The target was a DUF402 domain-containing protein from a Chloroflexota bacterium.

Target sequence: MHVAAPRSILFRSVFRGRVIYATPAWLLEEAADHVVIGLVAGSETAQLADGRSVQLERLANGTERLEPTPWHTTHCVWLMPFDVAYAIGHFWNAATGEFLGHYVNLQAPLRRTTLGFDAMDHVLDIVVDADGRWHWKDEDELAEAVRLGIFSADEAIAIRAEGERVVAQLDDLLPTGWETWWPDPTWPTLRLPADWRHVDR

Starting nanobody, numbered sequentially along the chain: EVQLVESGGGLVQTGGSLRLSCTASGSISKFYVMGWYRQVPGTQYELVAGITRDGTTAYEDSVKGRFTISRDNAKNTLYLQMNSLKPEDTGMYYCAGAIFAIRWDSWGQGTQVTVSS

Every structure and outcome here reflects a computer model's view of the interface, and none was measured in a lab.

## Design 1: CDR2 and CDR3

A58G/F100Y was predicted to bind more weakly than the starting design. In the binder's CDR3, Tyr100 stayed against the target's Phe91, Leu100 and Val127 and added hydrogen bonds to Thr74 and the Leu100 backbone, but left His102 and Tyr103. In CDR2, glycine gave up the contact Ala58 had made with target Trp71. Either substitution could have been responsible, and neither was kept.

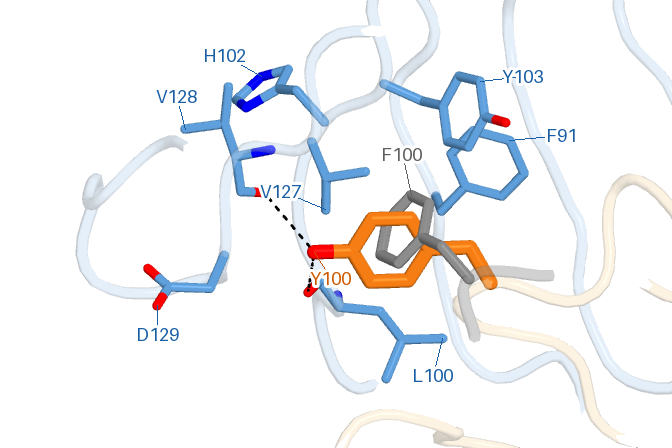
F100Y near target Phe91, Leu100 and Val127, with the old side chain gray, the new one orange and target residues blue. Each close-up shows one of several predicted models, with close polar atoms joined by dashes; the text follows the consensus of the predictions, so the two can differ.

## Design 2: Leucine at 52 and 102

T52L/I102L was predicted to improve binding and became the current lead. The binder's Thr52 had only grazed target Thr73, whereas the longer leucine rested on both Thr73 and Asn93. Leu102 kept isoleucine's contacts with target Trp78 and Phe91, and exchanged Tyr103 for Leu39 and Cys76. Nearby, binder Thr56 gained a hydrogen bond to Asn93. A closer fit at either site could explain the gain.

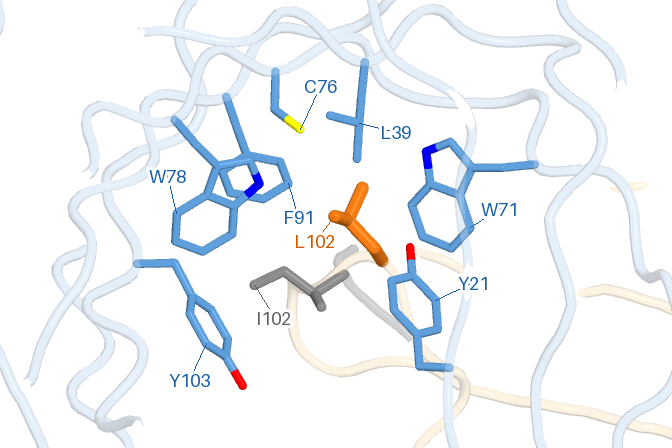
I102L among target Leu39, Cys76, Trp78 and Phe91.

## Design 3: Positions 102 and 105

L102Y/D105E was inferior to the current lead by the score. The binder's new tyrosine reached target Tyr21 and Tyr103 but lost Leu39 and Cys76, suggesting that the ring sat less well in leucine's niche. Glu105 preserved the salt bridge to target Lys137, though not the backbone hydrogen bond with Arg52. Some framework contacts also disappeared.

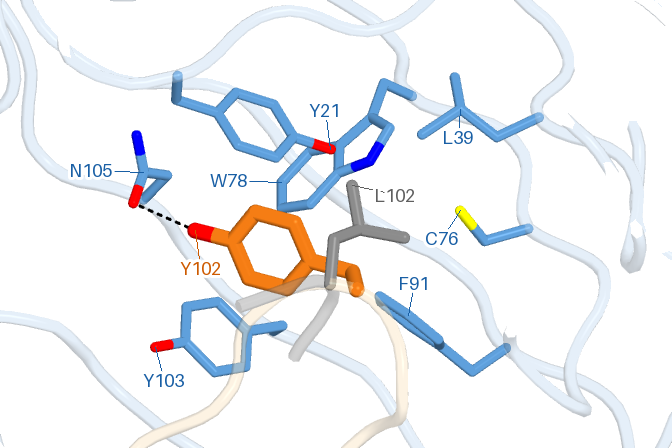
L102Y beside target Tyr21, Trp78, Phe91 and Tyr103.

## Design 4: A stretch of CDR3

F100Y/A101S/L102D/W104V was predicted to bind more tightly and took over as the current lead. Binder Tyr100 retained most of phenylalanine's packing while hydrogen bonding to target Thr74 and the Leu100 backbone. Asp102 left leucine's hydrophobic contacts, instead lying against target Trp71 and forming hydrogen bonds with Tyr21 and, through its backbone, Gln47. Ser101 only brushed the target, and Val104 kept tryptophan's backbone bond to Gln47.

Well-placed polar groups may have repaid the lost packing. Since F100Y had also appeared in the weaker design 1, the credit belonged to the combination.

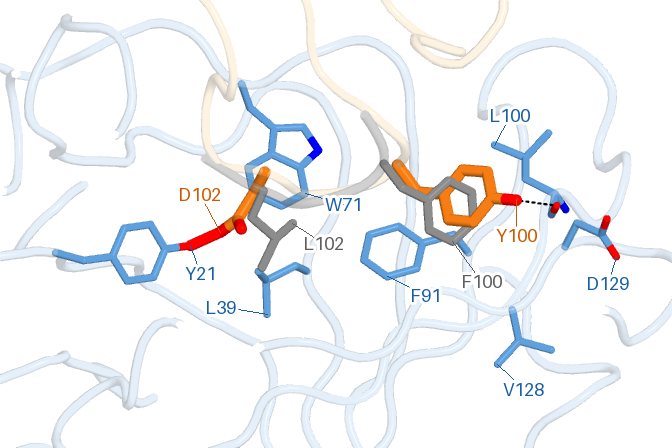
F100Y and L102D with target Tyr21, Trp71, Phe91 and Leu100.

## Design 5: Glutamine and lysine

L52Q/Y100K was predicted to be severely damaging. The model could not place this binder with confidence, so its new contacts were unknown. Binder Leu52 had covered target Thr73 and Asn93, while Tyr100 had lain against Phe91, Leu100 and Val127. A flexible, charged lysine was plausibly a poor replacement for a ring on that largely nonpolar surface.

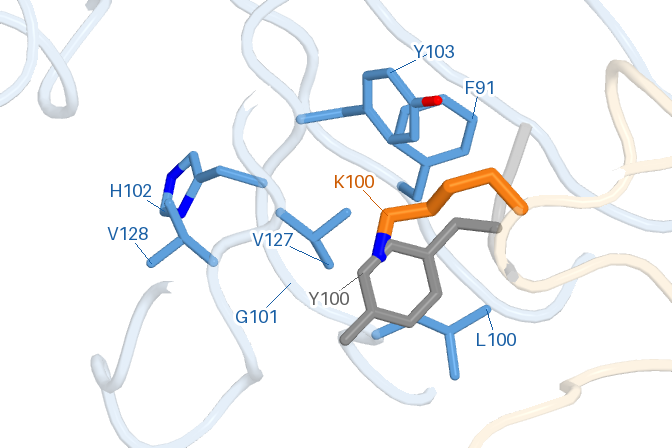
Y100K with target Phe91, Leu100 and Val127.

## Design 6: Positions 99 and 102

I99S/D102Y was predicted to bind far more weakly, and no reliable arrangement of the complex emerged. Serine removed most of the binder side chain that had touched target Val127 and Lys137. Tyrosine put a bulky ring in place of the small carboxylate at target Tyr21. Either could have unsettled CDR3.

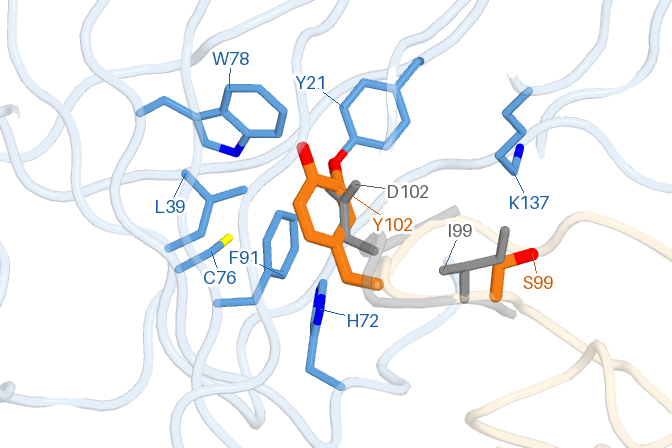
D102Y and I99S with target Tyr21, Trp78, Phe91 and Lys137.

## Design 7: Changing charges

For L52R/R103D, the prediction was strongly deleterious, again without a trustworthy binding geometry. Binder Arg103 had formed a salt bridge with target Asp121 and leaned on Tyr21, so an aspartate there would be expected to turn attraction into repulsion. Arginine at binder position 52 also introduced length and charge where leucine had fitted against target Thr73 and Asn93.

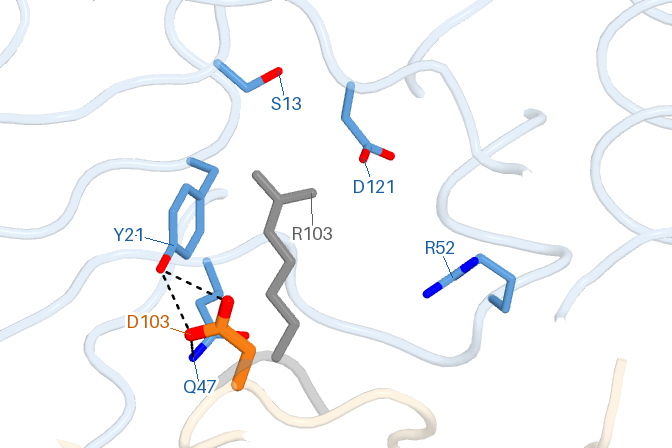
R103D near target Tyr21, Arg52 and Asp121.

## Design 8: Proline in CDR3

Y100P/D105E was predicted to impair binding greatly. Binder Pro100 kept a backbone bond to target Thr74 and touched Phe91 and Tyr103, but no longer reached Leu100, Gly101, His102 or Val127. Neighboring Ile99 also slipped off Val127. Because Glu105 still paired with target Lys137, the missing aromatic ring seemed the likelier cause.

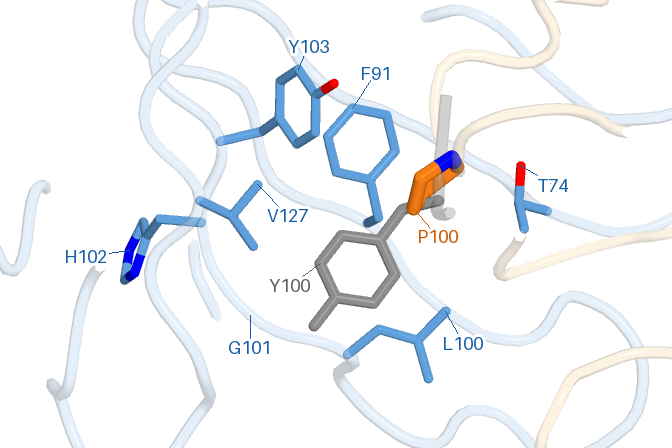
Y100P with target Thr74, Phe91, Leu100 and Val127.

## Design 9: Positions 54 and 100

D54L/Y100R was far inferior by the score, and its placement on the target was uncertain. Binder Asp54 had hydrogen bonded to target Asn93 while sitting near the like charge of Glu98. Leucine removed that charge but could not make a side-chain hydrogen bond. Any relief from repulsion was presumably outweighed by that loss or by replacing the well-packed Tyr100 ring.

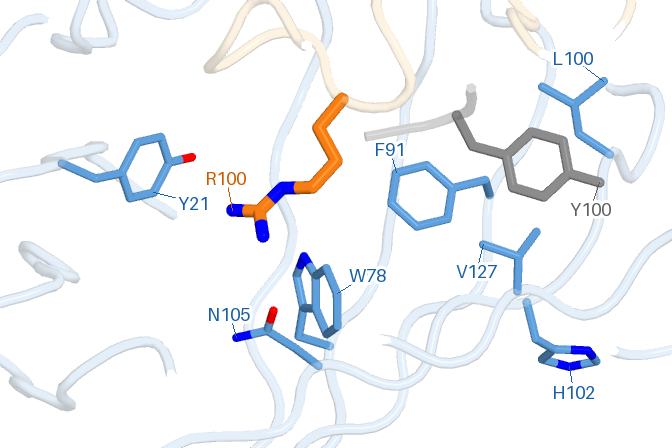
Y100R, laid onto the earlier design's pose, near target Phe91, Leu100 and Val127.

## Design 10: All three CDRs

V33L/A58L/D102G/R103L was predicted to be highly damaging. Binder Leu58 gained packing against target Thr73, while Leu33 made only a glancing contact. Gly102 lost the hydrogen bonds to target Tyr21 and Gln47, and Leu103 traded the Asp121 salt bridge for contact with Gln47 and Trp71. The whole binder shifted, pulling its Leu52 and Asp54 off target Asn93. Extra hydrophobic contact apparently did not replace these polar anchors.

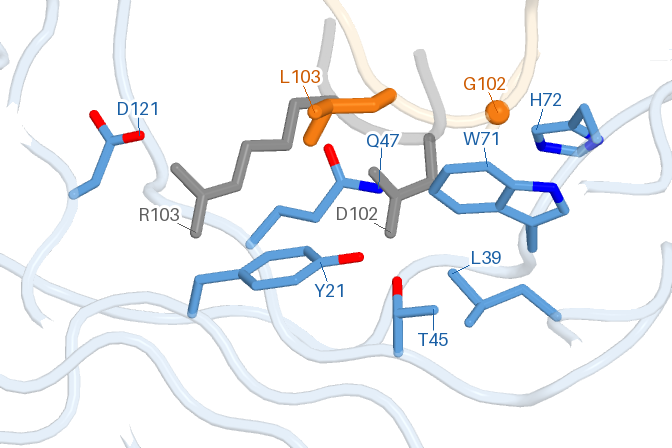
D102G and R103L near target Tyr21, Gln47, Trp71 and Asp121.

## Design 11: Three aspartates and a tyrosine

D54G/Y100H/D102E/D105Y was predicted to bind much more weakly, and the model settled on no dependable complex. The substitutions removed the binder side chains that had bonded with target Asn93 and Lys137, lengthened the acid facing Tyr21, and put a smaller, more polar ring against Phe91. With so much disturbed together, no single cause could be identified.

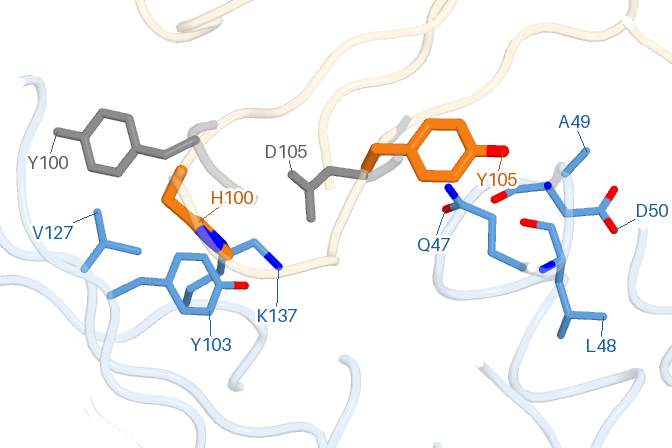
Y100H and D105Y, laid onto the earlier design's pose, near target Gln47, Tyr103, Val127 and Lys137.

## Design 12: Positions 100 and 104

Y100R/V104I was predicted to impair binding severely. Binder Arg100 hydrogen bonded to the backbone of target Leu100 and Val128, but lost tyrosine's packing against Phe91, Gly101, His102 and Val127. Ile104 made the same backbone bond to target Gln47 as valine had. This suggested that hydrogen bonds from position 100 were not enough without the ring.

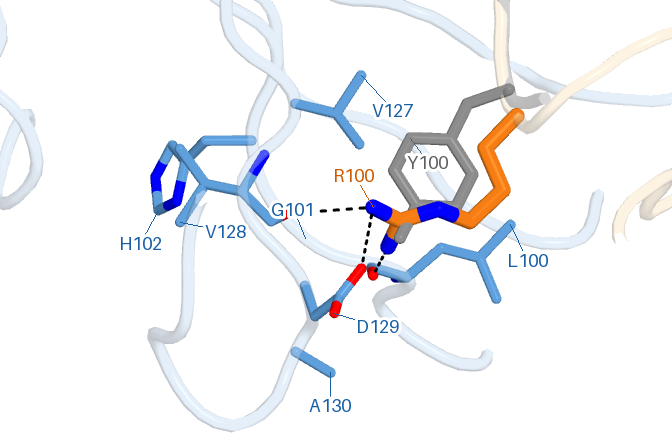
Y100R beside target Leu100, Val127 and Val128.

## Design 13: Positions 52 and 99

The pair L52Y/I99V was predicted to be deleterious. Binder Tyr52 kept leucine's contacts and added hydrogen bonds to the backbone of target His72 and Thr73. However, the shorter Val99 no longer reached target Val127, and the bonds from binder Asp54 to Asn93 and from Tyr100 to Thr74 disappeared. The local gain may have come at the expense of the surrounding fit.

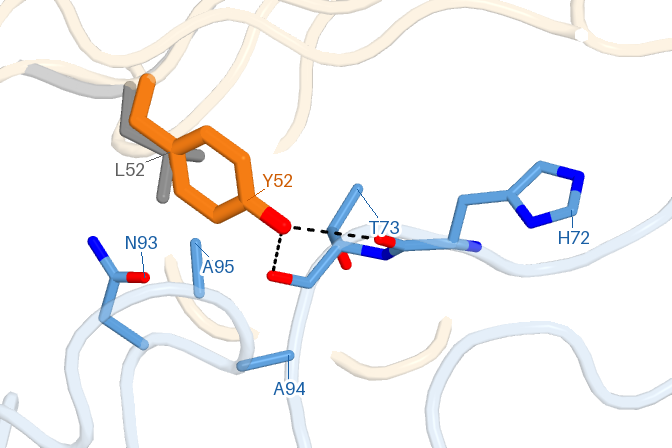
L52Y beside target His72, Thr73 and Asn93.

## Design 14: A more hydrophobic surface

Y32F/Y100F/D102L/V104W, which restored three earlier CDR3 residues, scored as far inferior to the current lead. Binder Phe100 still packed broadly but lacked tyrosine's hydrogen bonds. Leu102 lost aspartate's bonds to target Tyr21 and Gln47 and only skimmed its surroundings. Phe32 added contact with target Thr74, and Trp104 kept its backbone bond. The result supported a role for the polar groups in CDR3.

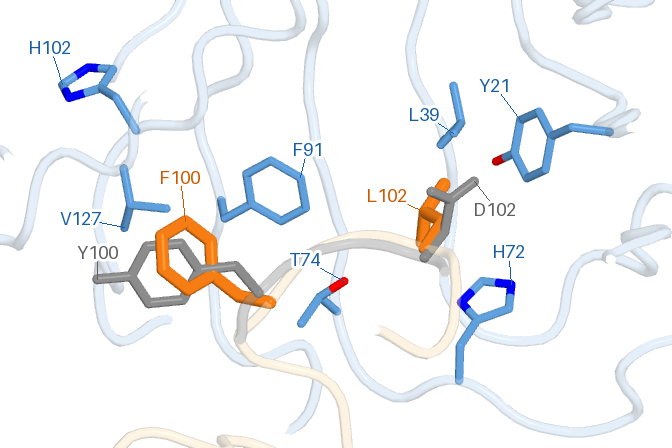
Y100F and D102L with target Tyr21, Leu39, Thr74 and Phe91.

## Design 15: Positions 32 and 97

Y32N/G97S was predicted to be beneficial and became the current lead. In the binder's CDR1, Asn32 touched target Leu100 just as tyrosine had, while neither glycine nor serine at 97 made steady contact. Binder Arg103 was no longer close to the like charge of target Arg52, but that had also happened in design 12. The contacts offered no clear explanation for the gain.

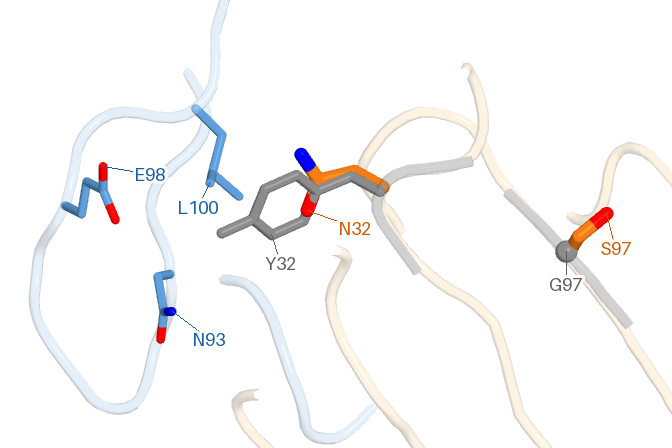
Y32N and G97S with target Asn93, Glu98 and Leu100.

## Design 16: Larger side chains in two loops

I51H/T56H/A98Y/D102L was predicted to bind far more weakly than the current lead. Binder His51 made no lasting contact, and His56 touched target Thr96 at the cost of threonine's hydrogen bond to Asn93. Tyr98 reached target His72. Leu102 found target Phe11 and Trp78 but gave up the hydrogen bond to Tyr21, while binder Tyr100 lost its bond to Thr74. Once more, new packing seemed not to compensate for lost hydrogen bonds.

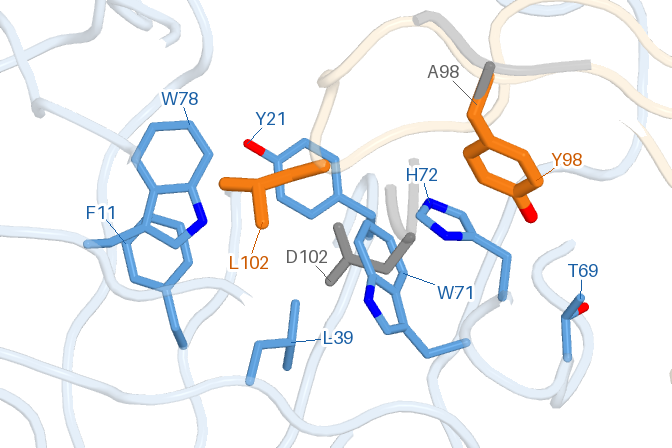
D102L and A98Y, with the old binder laid onto the new pose, near target Phe11, Tyr21, His72 and Trp78.

## Design 17: Positions 52, 99, 100 and 104

A large impairment of binding was predicted for L52T/I99V/Y100F/V104W. Binder Thr52 scarcely reached target Asn93, and neighboring Asp54 and Thr56 lost their hydrogen bonds to it. Val99 lost contact with target Val127 and Lys137, and Trp104 no longer packed against Gln47. Phe100 matched tyrosine's packing but made none of its hydrogen bonds. Both CDR2 and CDR3 therefore appeared to have loosened.

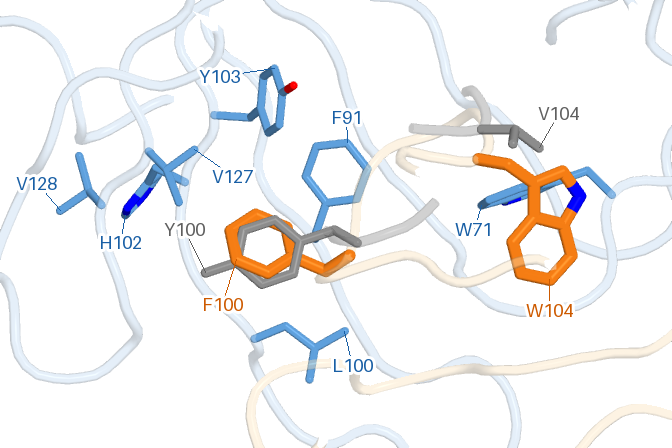
Y100F and V104W with target Trp71, Phe91, Leu100 and Val127.

## Design 18: Moving a positive charge

R103V/D105R was predicted to be strongly deleterious. Binder Val103 still touched target Tyr21 but could not pair with Asp121. Arg105 found salt bridges with target Asp125 and Asp138, yet now faced Lys137 and Arg52 with a like charge. The framework's Tyr45 and Trp107 also lost their hold on target Ala49. The original charge arrangement seemed to suit this mixed surface better.

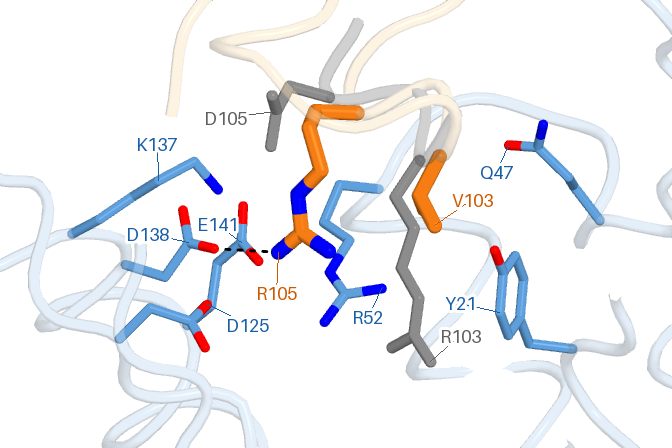
D105R and R103V near target Tyr21, Arg52, Asp125, Lys137 and Asp138.

## What the predictions favored

The best overall was design 15, which carried Y32N/T52L/G97S/F100Y/A101S/I102D/W104V relative to the start. It was predicted to bind far more tightly than the starting nanobody, with a confidently modelled interface.

Final sequence: EVQLVESGGGLVQTGGSLRLSCTASGSISKFNVMGWYRQVPGTQYELVAGILRDGTTAYEDSVKGRFTISRDNAKNTLYLQMNSLKPEDTGMYYCASAIYSDRVDSWGQGTQVTVSS

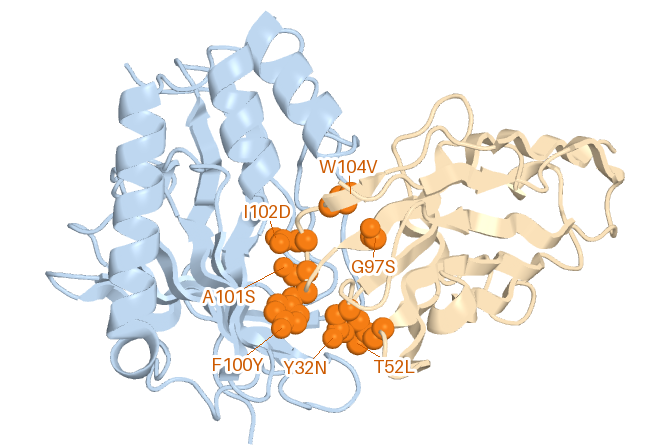
The final complex, with the target pale blue, the binder pale orange and the side chains that differ from the start shown as orange spheres.

Because substitutions always came in groups, the preferences at individual positions remained inferences. The predictions favored a CDR3 that combined packing with well-placed polar groups. Binder position 100 called for an aromatic ring against target Phe91, Leu100 and Val127, ideally tyrosine, whose hydroxyl could also reach the target backbone. Beside it, isoleucine at 99 spanned target Val127 and Lys137. Aspartate at 102 bonded with target Tyr21, arginine at 103 paired with Asp121, and aspartate at 105 paired with Lys137. Valine sufficed at 104, where the hydrogen bond to target Gln47 came from the backbone.

In CDR2, the predictions favored leucine at 52 against target Thr73 and Asn93, with small polar residues at 54 and 56 hydrogen bonding to Asn93. The framework's Tyr37, Tyr45, Leu47 and Trp107 covered target loops around Ala49 and from Glu67 to His72, although none was varied.

The changes to avoid, by these predictions, were a positive charge or proline at binder position 100, a shorter side chain at 99, tyrosine at 102, reversed charges at 103 or 105, and trading established hydrogen bonds or salt bridges for hydrophobic bulk.